Target, FtsK-like protein from Microbacteriaceae: MRGLWGRSRRERDDTPGHSRTRPEHDVDTALIIEAARHVVTTRVATQASLARHLFVAPIMADELLARLEHCEVVGPATPGPSRRVLATSAELPGIIAEFERREETGD

Starting nanobody, numbered sequentially: QVQLVESGGGLVQAGGSLRLSCAASGFTVSTANIAWYRQAPGKEREWVAAIFASGGWKKYADSVKGRFTISRDNAKNTVYLQMNSLKPEDTAVYYCYVYLGGDYWGQGTQVTVSA

Predicted structure:
Amino acid sequence: MRGLWGRSRRERDDTPGHSRTRPEHDVDTALIIEAARHVVTTRVATQASLARHLFVAPIMADELLARLEHCEVVGPATPGPSRRVLATSAELPGIIAEFERREETGD
Amino acid sequence: QVQLVESGGGLVQAGGSLRLSCAASGFTVSTANIAWYRQAPGKEREWVAAIFASGGWKKYADSVKGRFTISRDNAKNTVYLQMNSLKPEDTAVYYCYVYLGGDYWGQGTQVTVSA
Repeated sequence: MRGLWGRSRRERDDTPGHSRTRPEHDVDTALIIEAARHVVTTRVATQASLARHLFVAPIMADELLARLEHCEVVGPATPGPSRRVLATSAELPGIIAEFERREETGD
Repeated sequence: QVQLVESGGGLVQAGGSLRLSCAASGFTVSTANIAWYRQAPGKEREWVAAIFASGGWKKYADSVKGRFTISRDNAKNTVYLQMNSLKPEDTAVYYCYVYLGGDYWGQGTQVTVSA
């Protein structure tokens, strides 16, 4: 799997209301895993579906979709709202294990 | 058919406690992500707490962290919100919510915290 995370230059966004300082990659691993589980099991990869399923703001749902694209769980953005779901249910346990391994090692 | 029924609201003095219940039917709470929202008069509905199917992971809004605890009882197919150290600003209608290909809200239960 070629889901290497791209390094992006950050633009600081001082969004009020967070209890923690949140750079662009400060997304909880548990939340990424739940996003992956949702898109793989439902075959729906939209901002709206993730925001509702995970109780997050639309901008966070977009960040989750970008993370899932980097890991080849979903395809790139399209003119429509939904991305193609690339990963299968059989691959999901391996994807989850990789997210957990990366958290432990900081990759 | 998916249904959520809240109960346990009431009038309580500041500093007091209440436990809200969200009885679910038509799906299994242990396999779903479920949240509590609240809506105070004249304000938009705001997220309060969530419990996730994976590992029972829990998240809280900053305004309630340390005072509220979300939990579930799989045998009763019910999610709870234990609310301690209640403040007048916690006064709201509390709703439980699940997304299962569509939005499902309970009817809400009123919580009123008097000074």

The structures described here and the verdicts on binding alike come from computation; no affinity has been measured.

### Mutant 1: position 35

The only change is serine in place of Ala35. In the starting nanobody, the baseline here, this small CDR1 side chain packs against the target's Phe55. Predicted affinity falls sharply, and the baseline stays as it is. The model no longer settles on a binding arrangement, so no new contacts can be read. A polar hydroxyl facing an aromatic ring is a plausible cause.

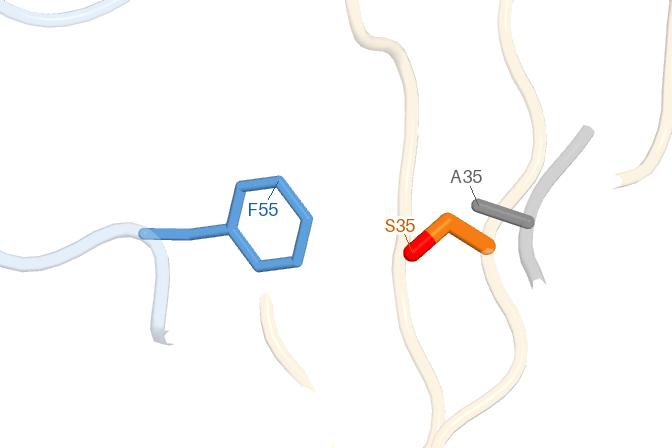
Serine in place of Ala35, with the old side chain in gray, the new one in orange and the target's Phe55 in blue. Throughout, dashed lines are the polar contacts of just the one model drawn; some don't hold up in repeat predictions, and the text doesn't count them.

### Mutant 2: positions 33, 52 and 97

Three changes come together: isoleucine in place of Asn33, valine in place of Phe52 and isoleucine in place of Tyr97. In the baseline, Asn33 hydrogen-bonds to the target's His53, including its backbone, and touches Phe55. Phe52 lies against the target's Glu34, Leu54 and Phe55, and Tyr97 against Phe55. The mutant is predicted to diminish binding severely, and none of its changes is kept. No reliable pose emerges. Isoleucine cannot replace asparagine's hydrogen bonds, and two aromatic rings are gone, but the three effects cannot be separated.

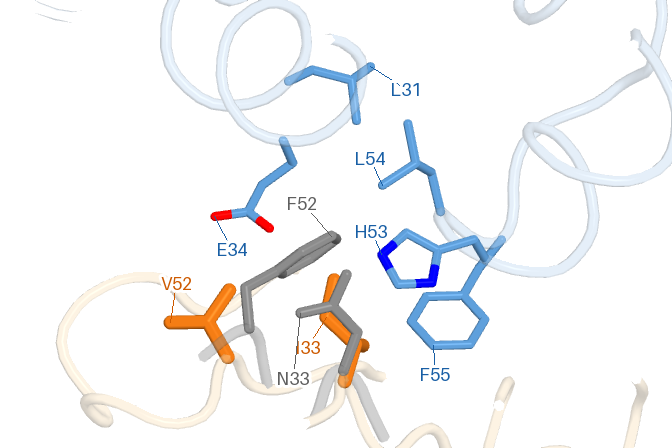
Isoleucine in place of Asn33 and valine in place of Phe52, laid onto the baseline pose near the target's Leu31, Glu34, His53, Leu54 and Phe55.

### Mutant 3: positions 34, 54 and 99

This mutant carries valine in place of Ile34, tyrosine in place of Ser54 and serine in place of Tyr99. Ile34 only grazes the target's Phe55, and Ser54 makes slight contact with Glu34 and Arg37. Tyr99 does more, packing on the target's Ser49, Arg52 and His53. Predicted affinity rises, and all three changes enter the baseline. Ser99 now hydrogen-bonds to the target's Arg52 and His53, while Tyr54 has no lasting contact. The whole pose shifts, and the binder's Lys59 gains a hydrogen bond to the backbone of Phe55. That new bond may help, though no single change can claim the credit.

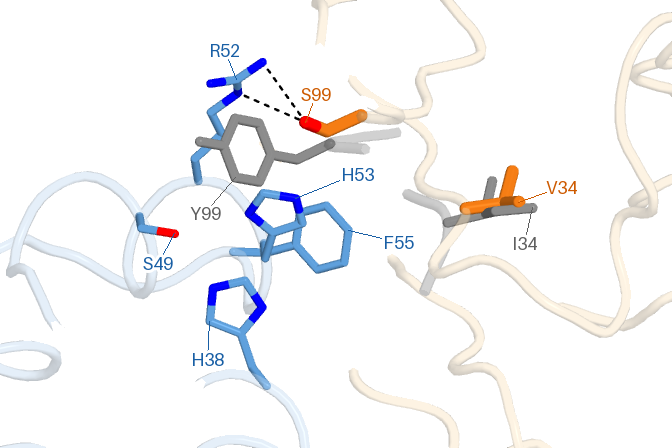
Serine in place of Tyr99 and valine in place of Ile34, with the target's His38, Ser49, Arg52, His53 and Phe55.

### Mutant 4: positions 59, 97 and 99

Here tyrosine stands in place of Lys59, glutamine in place of Tyr97 and aspartate in place of Ser99. Lys59 hydrogen-bonds to the backbone of the target's Phe55, Tyr97 packs on that same residue, and Ser99 bonds to Arg52 and His53. The combination is predicted to diminish binding greatly, so the baseline is unchanged. The predicted complex is too uncertain to show what replaces those contacts. One likely weakness is glutamine, a polar chain where an aromatic ring had met Phe55.

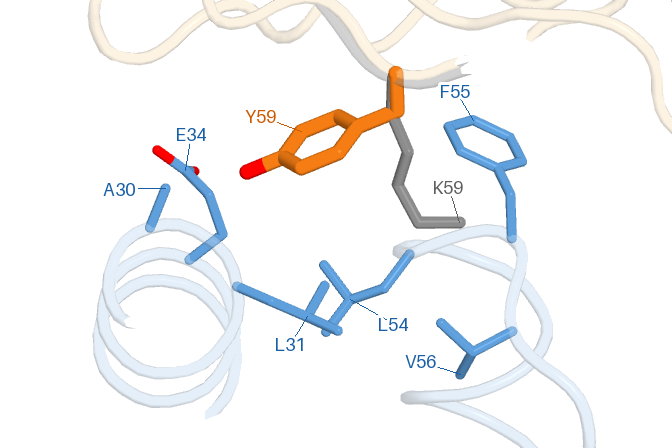
Tyrosine in place of Lys59, laid onto the baseline pose near the target's Ala30, Leu31, Glu34, Leu54, Phe55 and Val56.

### Mutant 5: positions 35, 97 and 103

The changes are serine in place of Ala35, histidine in place of Tyr97 and glutamate in place of Asp103. Ala35 and Tyr97 both pack on the target's Phe55, whereas Asp103 forms a salt bridge with Arg52. Predicted affinity drops steeply, and the baseline holds. Ser35 still reaches Phe55 and Glu103 keeps the salt bridge, but His97 finds no stable partner. The binder's framework residue Tyr37 also leaves Phe55. Thinner aromatic packing around Phe55 probably matters more here than the preserved charge pair.

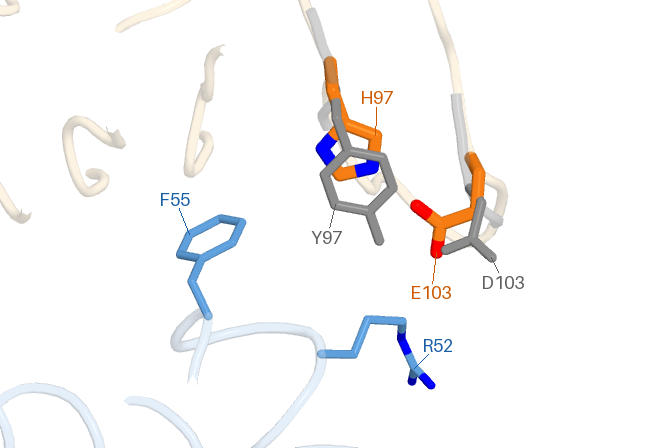
Glutamate in place of Asp103 and histidine in place of Tyr97, with the target's Arg52 and Phe55.

### Mutant 6: positions 52, 59 and 97

Alanine replaces Phe52, glutamate replaces Lys59 and tryptophan replaces Tyr97. Phe52 covers the target's Glu34, Leu54 and Phe55; Lys59 bonds to the backbone of Phe55, and Tyr97 packs on its side chain. Binding is predicted to diminish sharply, and nothing is carried forward. The model offers no dependable placement. Alanine is probably too small to fill the space of Phe52, although the other two changes may contribute.

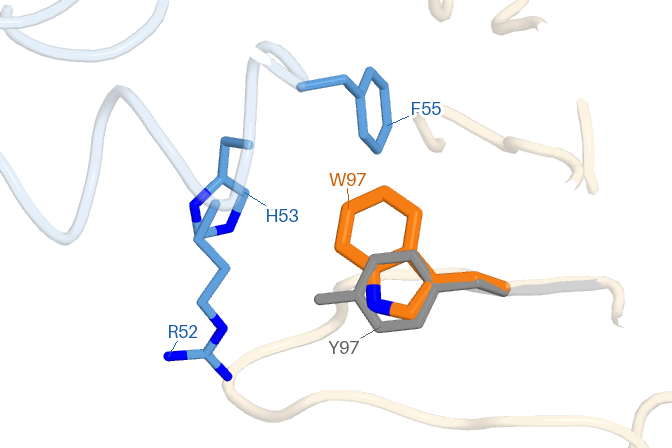
Tryptophan in place of Tyr97, laid onto the baseline pose near the target's Arg52, His53 and Phe55.

### Mutant 7: positions 52, 54 and 59

This time tryptophan takes the place of Phe52, phenylalanine that of Tyr54 and glutamate that of Lys59. Phe52 and Lys59 hold their baseline contacts with the target, as before, while Tyr54 has no settled one. Predicted affinity again falls by a large margin, leaving the baseline intact. With the binding pose unresolved, the contacts cannot explain the loss. Reversing the charge of Lys59 is one candidate, and the greater bulk of tryptophan is another.

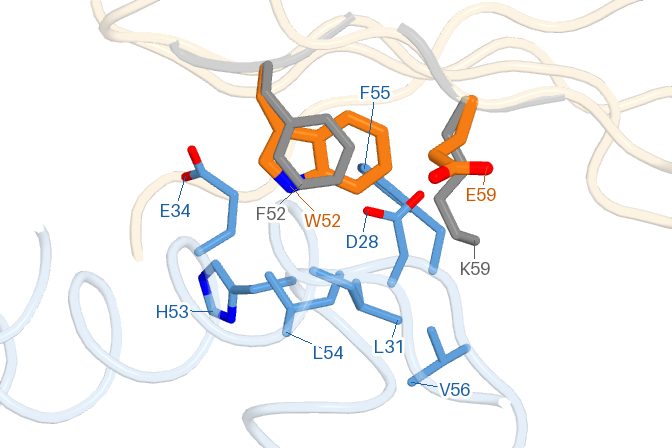
Tryptophan in place of Phe52 and glutamate in place of Lys59, laid onto the baseline pose near the target's Asp28, Leu31, Glu34, His53, Leu54, Phe55 and Val56.

### Mutant 8: position 57

A single change puts tyrosine in place of Trp57, a CDR2 residue that packs on the target's Ala30 and Leu31. The mutant is predicted to boost binding, and Tyr57 joins the baseline. It keeps both contacts and adds packing and a hydrogen bond to the target's Asp28. Lys59 of the binder now also packs on Leu31 and Phe55. Tyrosine likely suits this spot because its ring serves the apolar residues while its hydroxyl serves the acidic one.

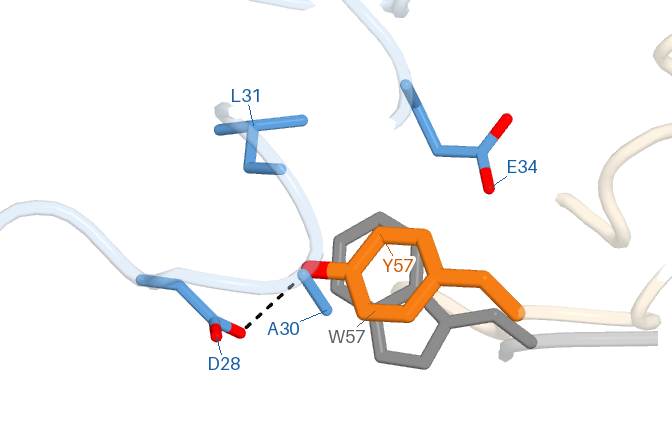
Tyrosine in place of Trp57, with the target's Asp28, Ala30, Leu31 and Glu34.

### Mutant 9: positions 33, 99 and 103

Glycine comes in place of Asn33, arginine in place of Ser99 and serine in place of Asp103. Asn33 bonds to the backbone of the target's His53 and packs on Phe55, Ser99 bonds to His53, and Asp103 now only brushes Arg52. Predicted affinity falls heavily, and the baseline stands. No trustworthy interface is produced. Arginine brings positive charge close to the target's own Arg52, a probable source of repulsion, while glycine removes the side chain that bonded to His53.

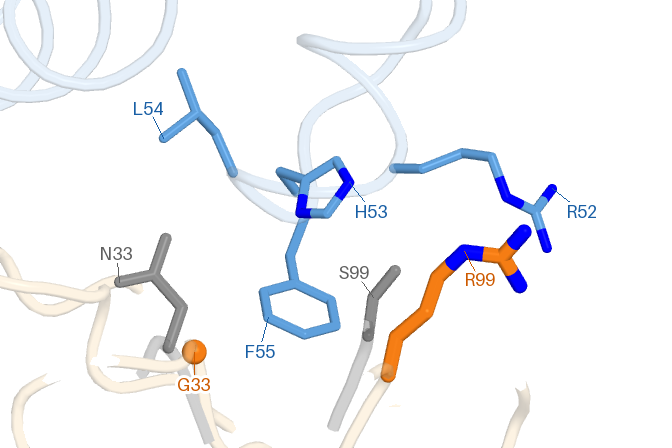
Arginine in place of Ser99 and glycine in place of Asn33, with the target's Arg52, His53, Leu54 and Phe55.

### Mutant 10: position 52

Tyrosine in place of Phe52 is the sole change. The phenylalanine packs on the target's Glu34, Leu54 and Phe55. Despite the close likeness of the two side chains, binding is predicted to diminish sharply, and Phe52 remains. Tyr52 actually gains contact with the target's Leu31 and a hydrogen bond to the backbone of Leu54. Elsewhere, however, the binder's Tyr57 leaves Leu31 and Lys59 loses its bond to Phe55. The added hydroxyl may disturb these neighbors, though the contacts do not fully account for so large a fall.

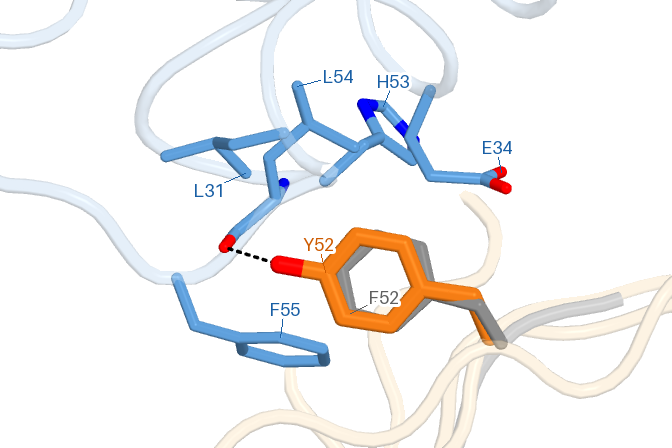
Tyrosine in place of Phe52, with the target's Leu31, Glu34, His53, Leu54 and Phe55.

### Mutant 11: positions 33, 35 and 52

Threonine in place of Asn33 and tryptophan in place of Ala35 join tyrosine in place of Phe52. All three original residues touch the target's Phe55; Asn33 also bonds to the His53 backbone, and Phe52 also covers Glu34 and Leu54. Predicted affinity plunges, and the baseline is kept. The model reaches no clear pose. Tyr52 is already unfavorable alone, and tryptophan is probably too bulky where alanine sat.

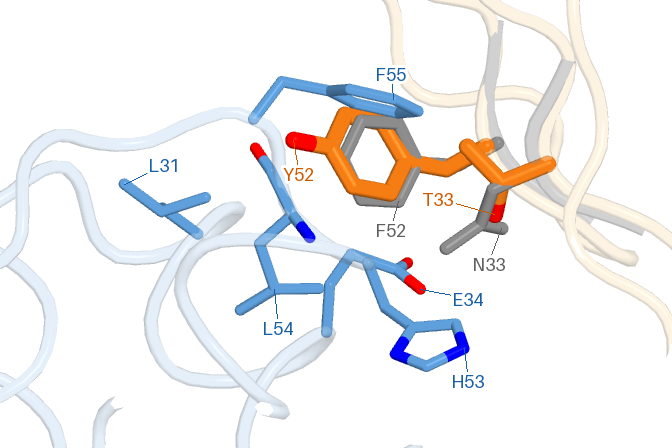
Tyrosine in place of Phe52 and threonine in place of Asn33, laid onto the baseline pose near the target's Leu31, Glu34, His53, Leu54 and Phe55.

### Mutant 12: positions 34, 99 and 103

Methionine replaces Val34, tyrosine replaces Ser99 and valine replaces Asp103. Val34 has no steady contact, Ser99 bonds to the target's His53, and Asp103 merely skims Arg52. Predicted affinity rises, and the three changes pass into the baseline. Tyr99 packs on the target's Arg52 and His53, Met34 lightly meets Phe55, and Val103 touches nothing consistently. The broad aromatic surface of Tyr99 may be the main gain, but the changes were not tested apart.

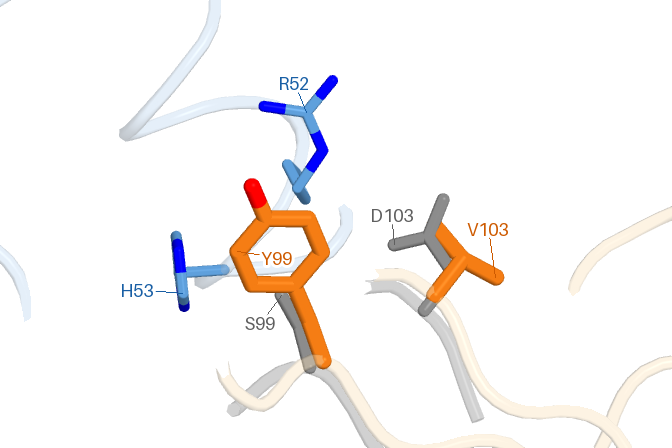
Tyrosine in place of Ser99 and valine in place of Asp103, with the target's Arg52 and His53.

### Mutant 13: positions 33, 57 and 103

Glutamine stands in place of Asn33, phenylalanine in place of Tyr57 and proline in place of Val103. Asn33 bonds to the His53 backbone and packs on Phe55. Tyr57 bonds to the target's Asp28 and packs on it, Ala30, Leu31 and Glu34; Val103 is idle. The mutant is predicted to diminish binding strongly, and the baseline persists. Gln33 keeps only Phe55, and Phe57 only Ala30 and Leu31. The binder's Tyr37 and Lys59 also lose contacts with Phe55. Phenylalanine has no hydroxyl to bond Asp28, a likely part of the loss.

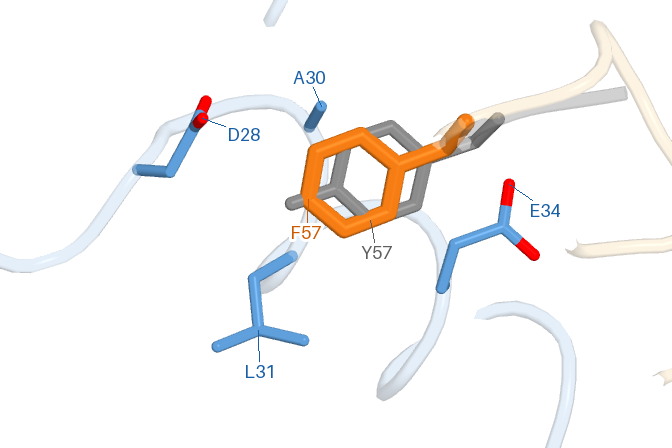
Phenylalanine in place of Tyr57, with the target's Asp28, Ala30, Leu31 and Glu34.

### Mutant 14: positions 33, 35 and 59

Glycine replaces both Asn33 and Ala35, and threonine replaces Lys59. Asn33 and Ala35 make their usual contacts with the target's His53 and Phe55, while Lys59 packs on Leu31 and Phe55 and bonds to the latter's backbone. Predicted affinity falls greatly, and no change is retained. The pose is left undefined. Losing two side chains and shortening a third probably strips away much of the packing on Phe55.

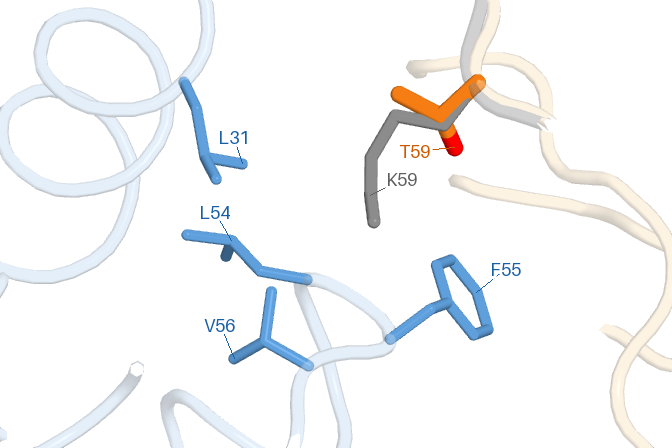
Threonine in place of Lys59, laid onto the baseline pose near the target's Leu31, Leu54, Phe55 and Val56.

### Mutant 15: positions 54, 57 and 99

The changes are glutamine in place of Tyr54, methionine in place of Tyr57 and phenylalanine in place of Tyr99. Tyr54 lightly touches the target's Arg37, Tyr57 engages Asp28, Ala30, Leu31 and Glu34, and Tyr99 packs on Arg52 and His53. Predicted affinity falls, less drastically than in many mutants, and the baseline remains. Gln54 packs on Arg37 and Phe99 keeps both partners, but Met57 retains only Ala30. The binder's Tyr37 and Lys59 again lose contacts with Phe55. Methionine, lacking both ring and hydroxyl, is the likeliest weak point.

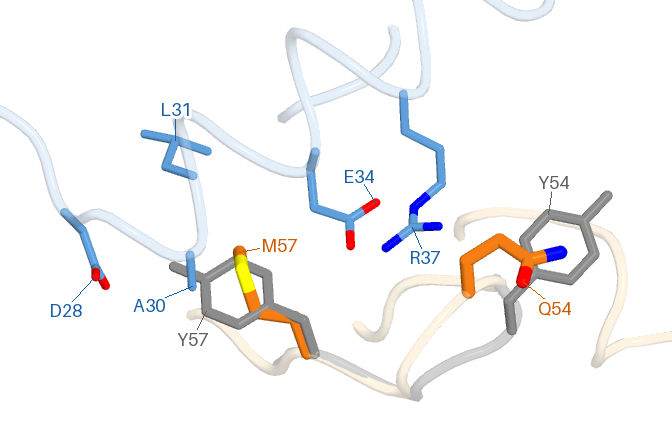
Methionine in place of Tyr57 and glutamine in place of Tyr54, with the target's Asp28, Ala30, Leu31, Glu34 and Arg37.

### Mutant 16: positions 53, 54 and 57

Tryptophan comes in place of Ala53, serine in place of Tyr54 and phenylalanine in place of Tyr57. Ala53 has no steady contact and Tyr54 only a light one with the target's Arg37, while Tyr57 holds Asp28, Ala30, Leu31 and Glu34. Binding is predicted to diminish markedly, and the baseline is unaltered. Trp53 packs on Arg37, and Ser54 hydrogen-bonds to Glu34 and Arg37. Phe57 keeps its partners except Asp28. That missing polar contact may outweigh the gains, though the grouping leaves this open.

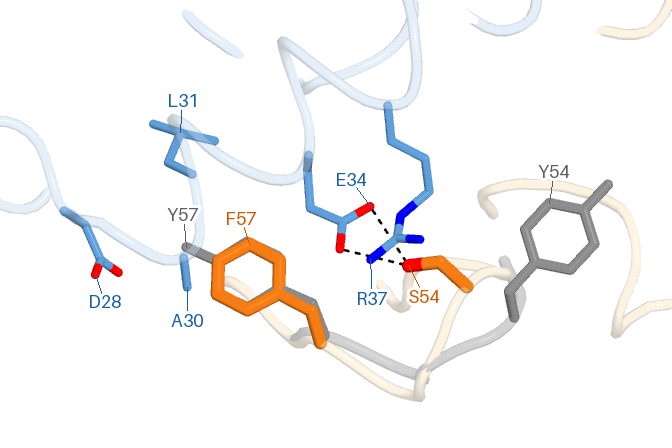
Phenylalanine in place of Tyr57 and serine in place of Tyr54, with the old binder laid onto the new pose near the target's Asp28, Ala30, Leu31, Glu34 and Arg37.

### Mutant 17: positions 54, 97 and 99

Asparagine replaces Tyr54, serine replaces Tyr97 and glutamine replaces Tyr99. The first lightly touches the target's Arg37, the second packs on Phe55, and the third packs on Arg52 and His53. Predicted affinity falls steeply, and the baseline is maintained. Gln99 keeps its partners and adds a hydrogen bond to the Arg52 backbone, and Asn54 grazes Glu34 and Arg37. Ser97, however, touches nothing steadily, and the binder's Tyr37, Tyr57 and Lys59 each lose a contact. A small polar residue probably cannot stand in for Tyr97 beside Phe55.

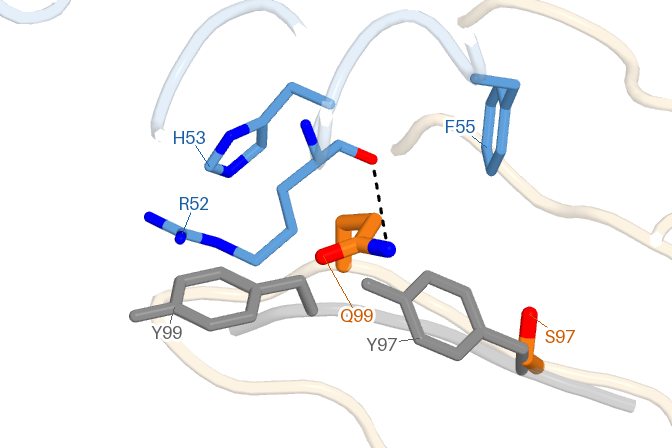
Glutamine in place of Tyr99 and serine in place of Tyr97, with the target's Arg52, His53 and Phe55.

### Mutant 18: positions 33, 52 and 97

Lysine stands in place of Asn33, isoleucine in place of Phe52 and arginine in place of Tyr97. The originals supply the bond to the His53 backbone, the packing on Glu34 and Leu54, and much of the cover over the target's Phe55. The mutant is predicted to diminish binding severely, and the baseline does not move. No firm pose results. Two aromatic rings give way to an aliphatic and a charged chain, a poor exchange around Phe55.

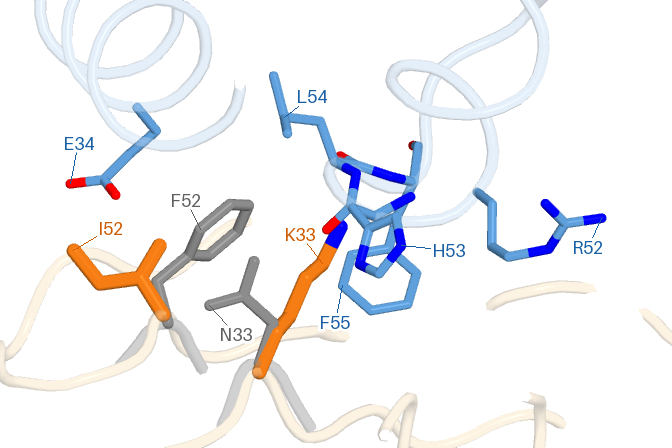
Lysine in place of Asn33 and isoleucine in place of Phe52, laid onto the baseline pose near the target's Glu34, Arg52, His53, Leu54 and Phe55.

### The best design and what this target wants

The best design overall is mutant 12, whose predicted affinity is far above that of the starting nanobody, with moderate confidence in its modelled interface.

Final nanobody: QVQLVESGGGLVQAGGSLRLSCAASGFTVSTANMAWYRQAPGKEREWVAAIFAYGGYKKYADSVKGRFTISRDNAKNTVYLQMNSLKPEDTAVYYCYVYLGGVYWGQGTQVTVSA

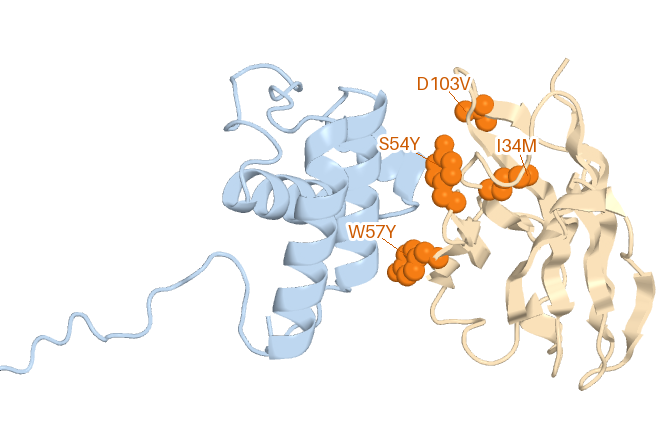
The whole final complex, with the target in pale blue, the binder in pale orange and the side chains that differ from the start as orange spheres.

The predictions favor a binder that surrounds the target's Phe55 with close, largely aromatic packing. Phe52 is the clearest case: even tyrosine alone is sharply unfavorable there. Position 35 wants a small, apolar side chain; serine alone fails, and glycine and tryptophan fail in company. Tyr97 appears to need its ring, yet histidine and tryptophan also fail in groups, so aromaticity alone may not suffice.

Around this core, Asn33 supplies a hydrogen bond to the His53 backbone and Lys59 one to the Phe55 backbone. Every mutant that replaces either fares much worse, though always alongside other changes. Position 57 favors tyrosine, which pairs a ring for Ala30 and Leu31 with a hydroxyl for Asp28. Its advantage over tryptophan is isolated; that over phenylalanine or methionine is not.

Position 99 is more forgiving: serine and tyrosine each appear in improved mutants. Arginine beside the target's Arg52 looks unwise, but aspartate also fails in a group, so opposite charge is no guarantee. Nor does the salt bridge from Asp103 seem essential, since valine is accepted there. Above all, the predictions advise against trading the contacts on Phe55 for new polar ones at the edge, near Glu34 and Arg37.